Engineer: The target is the CRISPR-associated endoribonuclease Cas2 2 from Archaeoglobus fulgidus: MVVIVYVIVAYDVNVERVNRVKKFLRRYLNWVQNSLFEGELSSADLEEVKMGLREIINEDEDMVVIYRFRSADAFKREVMGIEKGLGGEEVI

The starting binder is a 125-residue nanobody: QVQLQESGGGLVQAGGSLRLSCTTSGFTSDYIILSWFRQAPGEEREFVGAIAARGGITDYADSVKGRFTISRDNAKNTFYLQMNSLKTEDTAVYYCAAEVLKPRSSNSFIPETYWGQGTQVTVSS

Folding the sequences together gives this model.
């Protein structure tokens, strides 16, 4: 049985890499606006998305945030790269 | 300025129901992840459930699945936590928290996190 998760992906990526991120994500997810994507993925496809993003972004400069619903551990918030724009010391 | 305020807490007997509200103001984006957390005395804050406001998709901790439901009103400024079949173990201070995805540019969205002050729920046997 294929496990399907719903994801929301938001990012702040340097201009020299941002078009590659957008083009890559359009293969898996629906573009909402700006640097925001969402949709349903298998767990395997989500891992492919993470692997592909890791090859494009600069983890010292860029941020990708992934919100997952219907995972085995319930809702999860994941950050690739550096955390930006925090509302204090606690993040959900 | 974004603000969150919980209300609706109180004392209720086991097996009863209670509905909490999280009133939101100052939001500049429809891209909001609204979560409920709870914290009992001497324990760490525990995830209860979350809703993606745009699509309405929800997720819940196993301990509350089937008993608690998150929803929002049509005016998009209040979220609810409906708590049914309450148990004494549900006694805690309940917090709403919001992750607001804000555009920084045409190529950037950045999350900002906001917390409410909490509302006490006490379930007596």
């Amino acid at each position: 049985m294929v496990v399907i998760v719903y994801v929301i992906v938001a990012y702040d990526v340097n201009v020299e890499r941002v078009n590659r991120v957008k083009k890559f994500l359009r293969r898996y997810l629906n573009w909402v606006q700006n640097s925001l994507f969402e949709g349903e993925l298998s767990s395997a496809d989500l891992e492919e998305v993470k692997m592909g993003l890791r090859e494009i972004i600069n983890e010292d400069e860029d941020m990708v945030v992934i919100y997952r619903f219907r995972s085995a551990d319930a809702f999860k918030r994941e950050v690739m790269g550096i955390e930006k724009g925090l509302g204090g010391e606690e993040v959900i | 300025q974004v603000q969150l305020q919980e209300s609706g807490g109180g004392l209720v007997q086991a097996g009863g129901s209670l509905r909490l509200s999280c009133t939101t103001s100052g939001f500049t984006s429809d891209y909001i992840i609204l979560s409920w957390f709870r914290q009992a005395p001497g324990e760490e804050r525990e995830f209860v459930g979350a809703i993606a406001a745009r699509g309405g998709i929800t997720d819940y901790a196993d301990s509350v699945k089937g008993r608690f439901t998150i929803s929002r009103d049509n005016a998009k400024n209040t979220f609810y936590l409906q708590m049914n079949s309450l148990k004494t173990e549900d006694t805690a201070v309940y917090y709403c928290a919001a992750e607001v995805l804000k555009p920084r540019s045409s190529n950037s969205f950045i999350p900002e996190t906001y917390w409410g002050q909490g509302t006490q729920v006490t379930v007596s046997s």

How does it sit?

Analyst: Every structure and outcome here is computed, with nothing measured in a lab. Numbering runs sequentially along each chain, without an antibody scheme.

Binder I33 in CDR1, framework F47, and A50, A52 and I57 in CDR2 cover an aromatic patch around target Y67, F69 and F75. Beside it, binder D59 hydrogen-bonds to the target backbone. Binder R54 pairs with target E38, while CDR3 reaches target D12, M63, V65 and R77.

Engineer: The first candidate combines A50D, A97E and P111V. Binder A50 touches target F75. In CDR3, A97 has no steady partner and P111 rests on target M63 and V65. What's the binding verdict?

Analyst: Unfavorable: much weaker predicted binding, with no reliable pose. A charge beside target F75 could be costly, but the edits can't be separated.

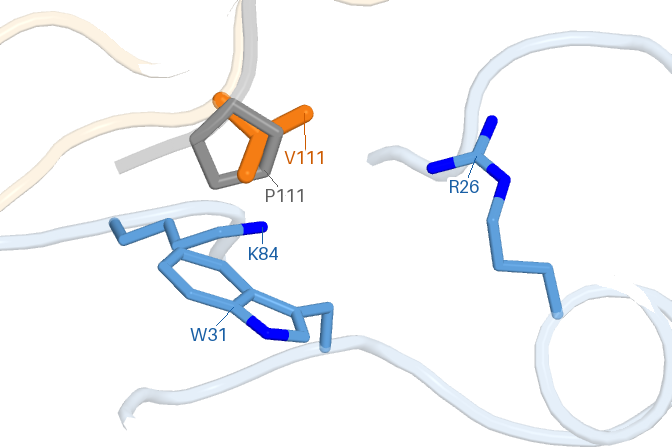
P111V near target R26, W31 and K84, with the old binder overlaid on the new pose, the old side chain gray, the new orange and target residues blue. These views use one predicted model apiece and draw its polar contacts as dashes; the discussion ignores those that don't recur across predictions.

Engineer: Take I33M, P111N and E112N. Binder I33 sits on the aromatic patch, P111 on target M63 and V65, and E112 on target G85. Would this bind better or worse than the reference, our best design so far?

Analyst: Far worse, by prediction, and its placement is uncertain. Asparagine may suit proline's nonpolar site poorly, though either companion edit could contribute.

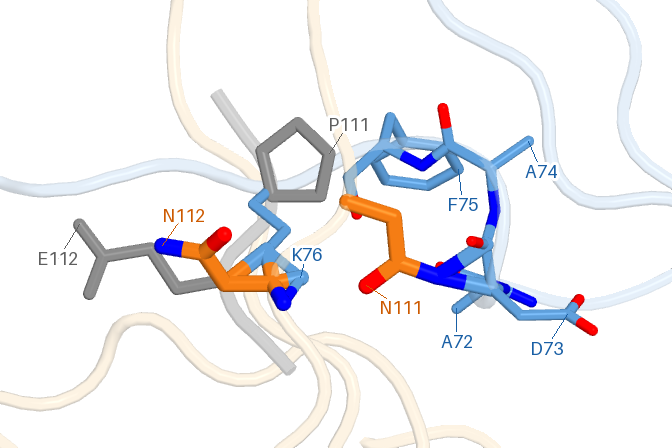
P111N and E112N near target A74, F75 and K76, with the old binder overlaid on the new pose.

Engineer: Can A52H, E99T and P111M be regarded as beneficial? Binder A52 touches target F69, E99 in CDR3 meets target Y67 and R77, and P111 contacts target M63 and V65.

Analyst: No, they are predicted to be highly detrimental. No dependable pose emerges, so crowding by the larger histidine and methionine is only a guess.

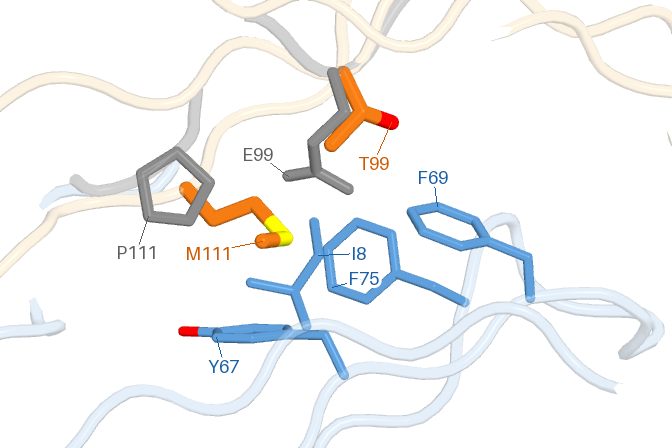
P111M and E99T near target Y67, F69 and F75, with the old binder overlaid on the new pose.

Engineer: Binder S108 in CDR3 hydrogen-bonds to target D12. Does S108W make a weaker binder?

Analyst: Not weaker, just about equivalent in prediction. Tryptophan keeps a bond to target D12 and spreads over V13, N14 and V15, while binder I110 leaves target K84. The gains and losses may cancel.

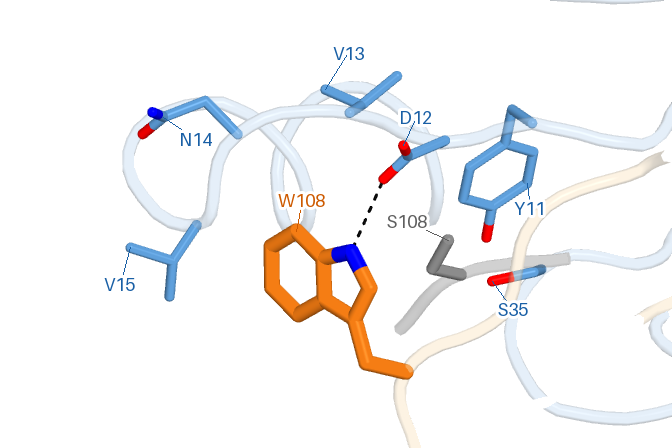
S108W beside target D12, V13, N14 and V15.

Engineer: Next are L101W, N107H and P111T in CDR3. L101 grazes target A10 and L36, N107 has no steady partner, and P111 lies on target M63 and V65. Are they predicted to strengthen or weaken binding?

Analyst: Predicted to weaken it. W101 contacts target I8 and Y67, and H107 bonds to the backbone of target V13, but T111 makes only glancing contacts. Losing proline's fit, and binder R104's salt bridge, may outweigh the additions.

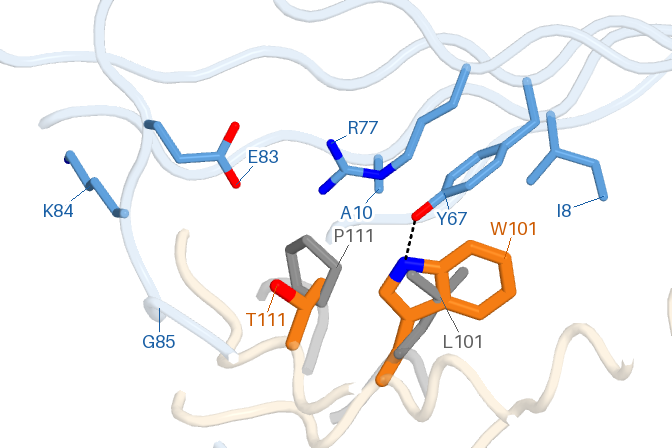
P111T and L101W with target I8, Y67, R77 and K84.

Engineer: What's the verdict on D59V, E99Y and S106H? Binder D59 in CDR2 bonds to the backbone of target R70 and F75, E99 pairs with target R77, and S106 in CDR3 has no regular contact.

Analyst: Unfavorable: far weaker computed binding, without a trustworthy pose. Valine's side chain cannot hydrogen-bond, which is one possible cause.

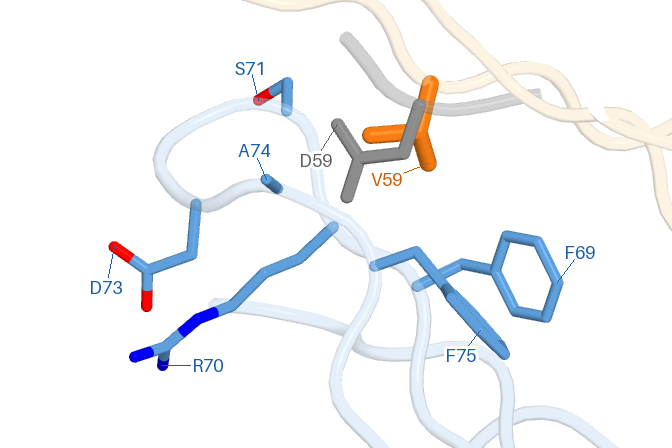
D59V beside target F69, R70, A74 and F75.

Engineer: Consider S106P, I110T and E112L in CDR3. S106 lacks a partner, I110 touches target D12, M63 and K84, and E112 meets target G85. Better or worse than the reference?

Analyst: Neither; predicted binding is about the same. T110 hydrogen-bonds to target D12 and L112 reaches target L86, perhaps offsetting the lost contact with target M63.

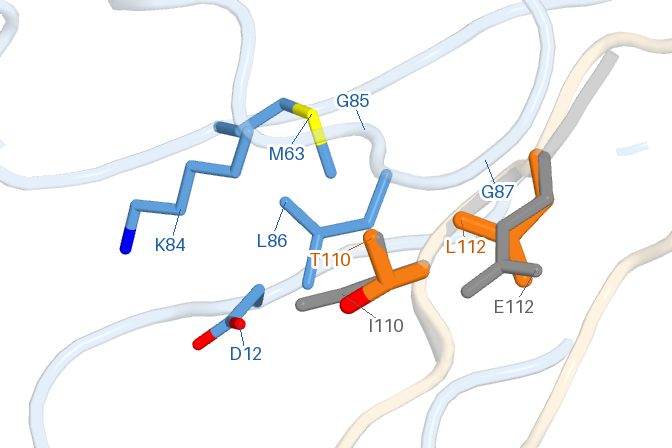
I110T and E112L with target D12, M63, K84 and L86.

Engineer: Are A50I, D59F and R104K beneficial? Binder A50 and D59 both meet target F75, and R104 in CDR3 forms a salt bridge with target D12.

Analyst: No, the prediction is strongly detrimental, with no settled placement. Extra bulk may crowd target F75, and phenylalanine cannot replace aspartate's hydrogen bonds.

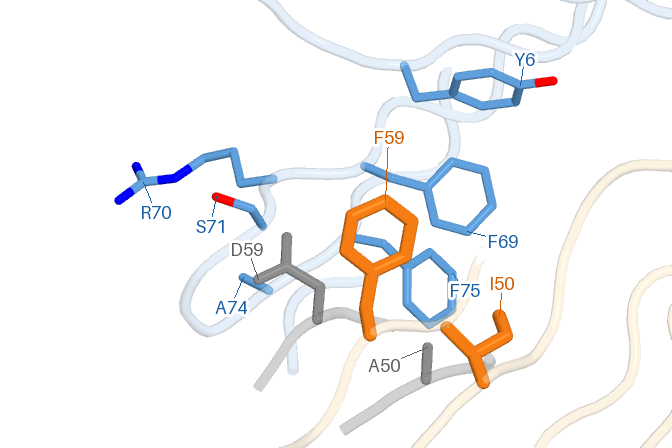
D59F and A50I near target F69, R70 and F75.

Engineer: Binder E99 lies against target Y67 and forms a salt bridge with R77. Does E99I make a weaker binder?

Analyst: Not weaker; predicted stronger, in fact. Isoleucine gives up the bridge and nestles against target Y67, F75 and I92. These largely nonpolar surroundings apparently suit a branched hydrocarbon better than a charge. E99I is carried into the reference.

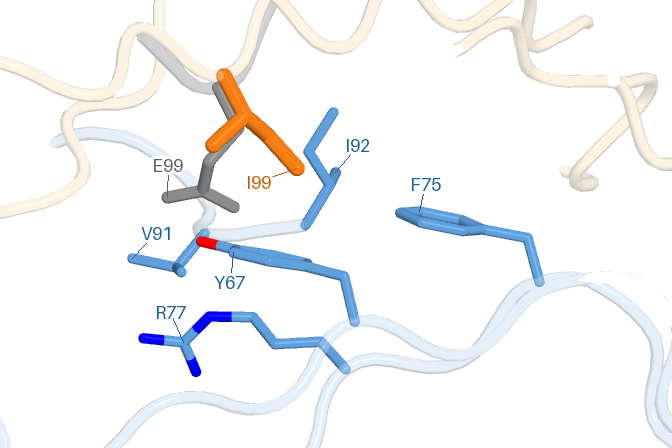
E99I among target Y67, F75, R77 and I92.

Engineer: Binder P111 now rests on target V65 and Y67. Is P111F predicted to strengthen or weaken binding?

Analyst: Predicted to weaken it greatly, leaving the pose unresolved. This edit stands alone, suggesting that proline's compact ring or its backbone constraint matters here.

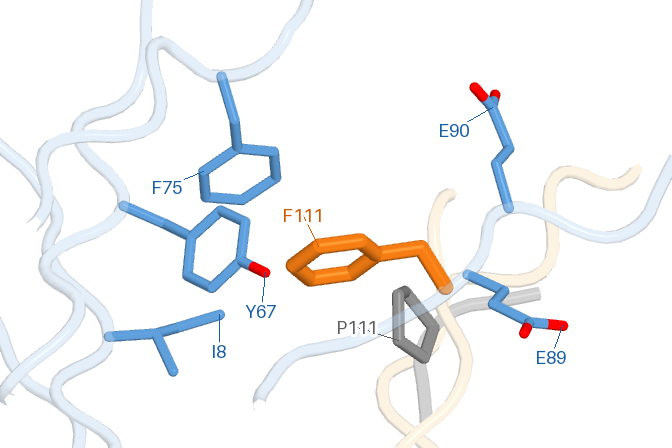
P111F near target I8, Y67 and F75, with the old binder overlaid on the new pose.

Engineer: What's the verdict on Y31S, A97Y and R104K? Binder Y31 in CDR1 touches target V32 and L36 and hydrogen-bonds to Q33. Binder A97 grazes target I92, and R104 pairs with target D12.

Analyst: Unfavorable: weaker predicted binding. Y97 finds target V91, but S31 scarcely reaches the target and K104 holds no steady contact. Losing the aromatic ring or the salt bridge could explain it.

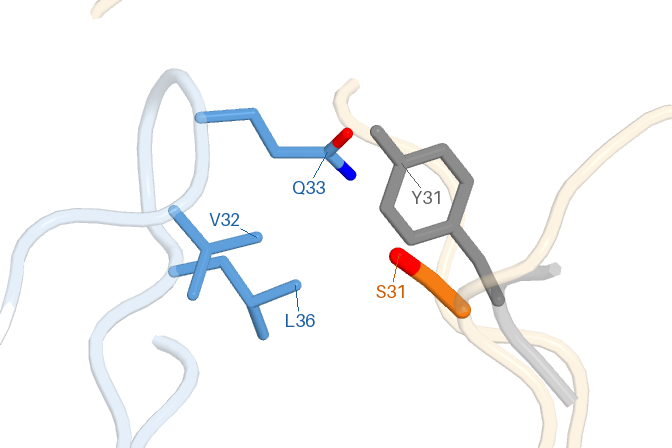
Y31S beside target V32, Q33 and L36.

Engineer: Take F109Y, I110A and T113I in CDR3. F109 lies along target Q33 to L36, I110 meets target D12, M63 and K84, and T113 touches target V91 and I92. Better or worse?

Analyst: Far worse than the reference, as modelled. The pose is too uncertain for contacts to explain why.

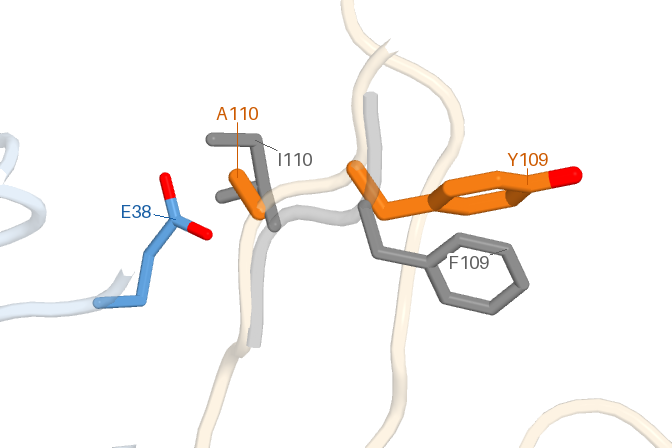
F109Y and I110A near target E38, with the old binder overlaid on the new pose.

Engineer: Can G55R, K102R and P103K be regarded as beneficial? Binder G55 in CDR2 and K102 in CDR3 have no steady partners, and P103 only brushes target N34.

Analyst: Yes, slightly beneficial in prediction. R55 hydrogen-bonds to target Y6, while binder R102 and K103 make no lasting contact. The new bond may help, but its effect isn't isolated. All three edits join the reference.

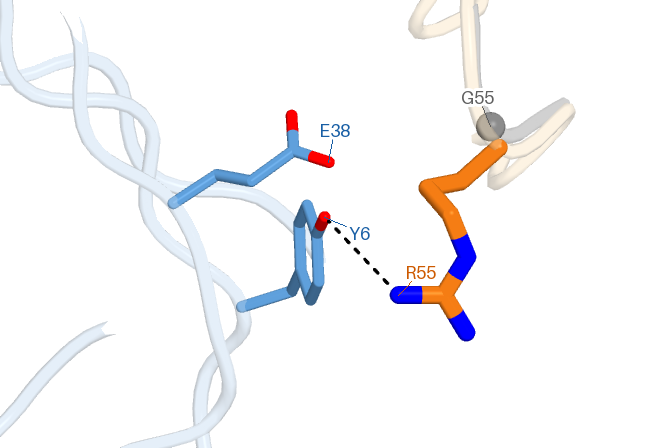
G55R beside target Y6 and E38.

Engineer: Do D59V, I110E and E112Y make a weaker binder? D59 bonds to the backbone of target R70 and F75, I110 touches target M63 and K84, and E112 skims target G85 and L86.

Analyst: Yes, a much weaker one is predicted. V59 stays against target F69, R70 and F75 without the hydrogen bonds, E110 shifts to target G85, and Y112 meets target L86 and G87. The missing bonds and the new charge are both plausible costs.

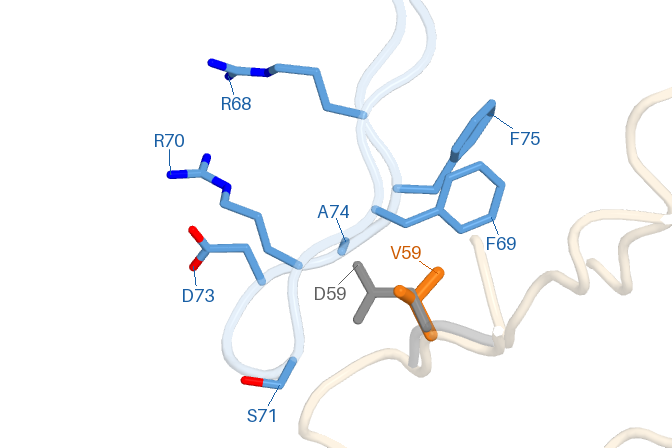
D59V with target F69, R70, A74 and F75.

Engineer: Binder I110 contacts target M63 and K84. Is I110P alone predicted to strengthen or weaken binding?

Analyst: Neither; predicted binding stays about the same. Proline keeps the contact with target K84, so isoleucine itself seems dispensable. The reference is unchanged.

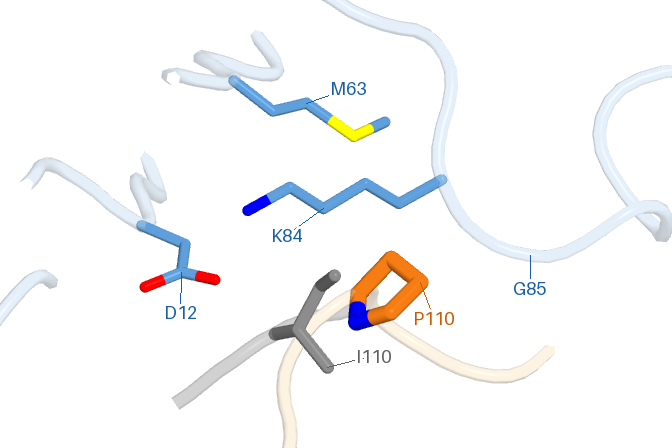
I110P beside target D12, M63 and K84.

Engineer: What's the verdict on R54N, N107T and I110G? Binder R54 in CDR2 touches target V32 and pairs with E38. Binder N107 brushes target N34 and S35, and I110 meets target M63 and K84.

Analyst: Unfavorable: weaker computed binding. N54 trades the salt bridge for a hydrogen bond to target E38, T107 touches target V15, and G110 hardly engages. Lost charge pairing or a looser loop may be responsible.

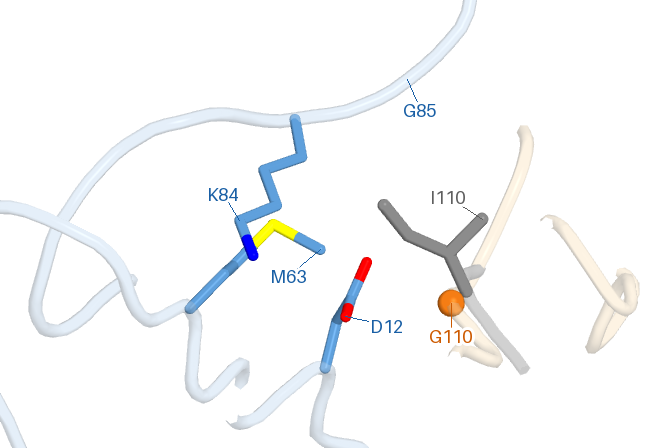
I110G near target D12, M63 and K84.

Engineer: Consider D30E, I110P and E112P. Binder D30 in CDR1 has no steady contact, I110 rests on target M63 and K84, and E112 grazes target G85 and L86. Better or worse?

Analyst: Better than the reference, by prediction. P110 lies against target M63, L86 and G87, P112 meets target G88, and E30 remains unengaged. With binder P111, the consecutive prolines may stiffen CDR3 in a suitable shape. I110P alone changes little, so the gain seems to need at least one companion edit. All three are carried forward.

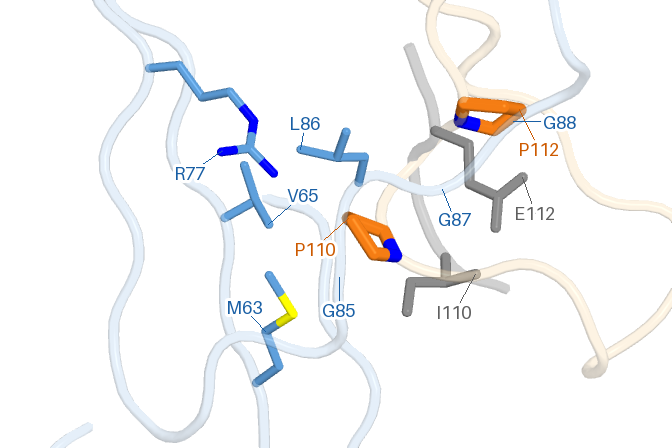
I110P and E112P with target M63, L86, G87 and G88.

Engineer: Are L101R, R102L and F109Y beneficial? Binder L101 now touches target I8, L36 and Y67, R102 meets target Q33, and F109 sits among target A10, Y11, D12, M63 and V65.

Analyst: No, they are predicted to be severely detrimental, and no credible pose remains. A charge at 101 or a hydroxyl at 109 may fit poorly in these mostly nonpolar sites.

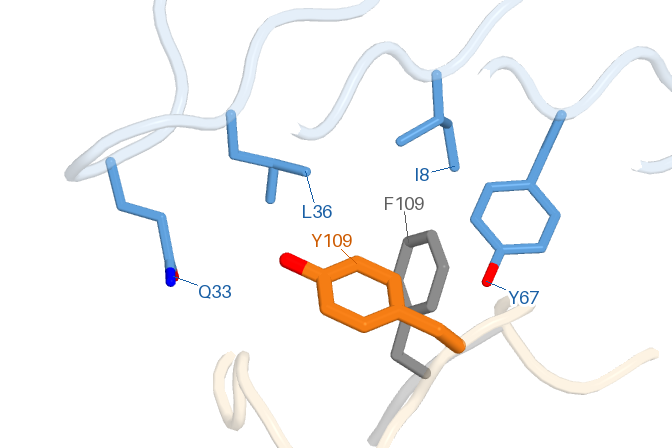
F109Y near target I8, Q33, L36 and Y67, with the old binder overlaid on the new pose.

Engineer: Which design is best overall?

Analyst: The one carrying D30E, G55R, E99I, K102R, P103K, I110P and E112P. Its predicted binding is far better than the starting design's, and its interface is modelled with confidence.

Its sequence is: QVQLQESGGGLVQAGGSLRLSCTTSGFTSEYIILSWFRQAPGEEREFVGAIAARRGITDYADSVKGRFTISRDNAKNTFYLQMNSLKTEDTAVYYCAAIVLRKRSSNSFPPPTYWGQGTQVTVSS

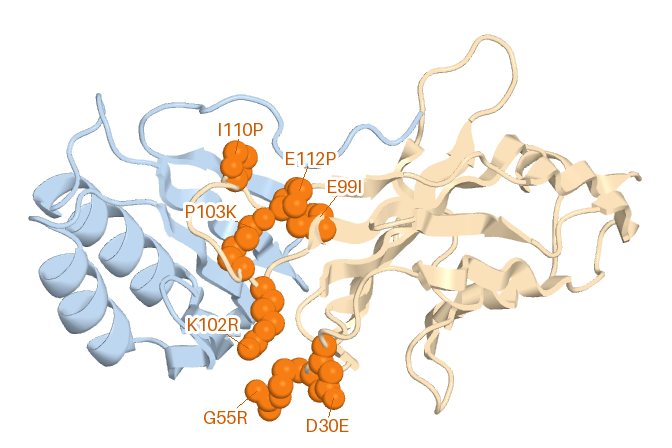
The whole final complex, with the target pale blue, the binder pale orange and side chains that differ from the start as orange spheres.

Engineer: What does this target want from a binder?

Analyst: The predictions favor nonpolar cover over target I8, Y67, F69 and F75, supplied by binder I33, F47, I57, I99 and L101, with small alanines at 50 and 52. Isoleucine at 99 is the clearest gain, even at the cost of a salt bridge. Around that core, the favored design keeps binder D59 bonded to the target backbone, R54 paired with target E38, and Y31 against target V32 and Q33.

In CDR3, the predictions favor phenylalanine at 109, against target M63 and V65, followed by prolines at 110 to 112. Binder position 110 allows some variety, whereas every candidate replacing P111 fares worse. They also argue against replacing binder D59 with a hydrophobe, enlarging A50, charging L101 or adding a hydroxyl to F109, though those warnings come only from combined edits. Extra contact alone, as with S108W, is no assurance of stronger predicted binding.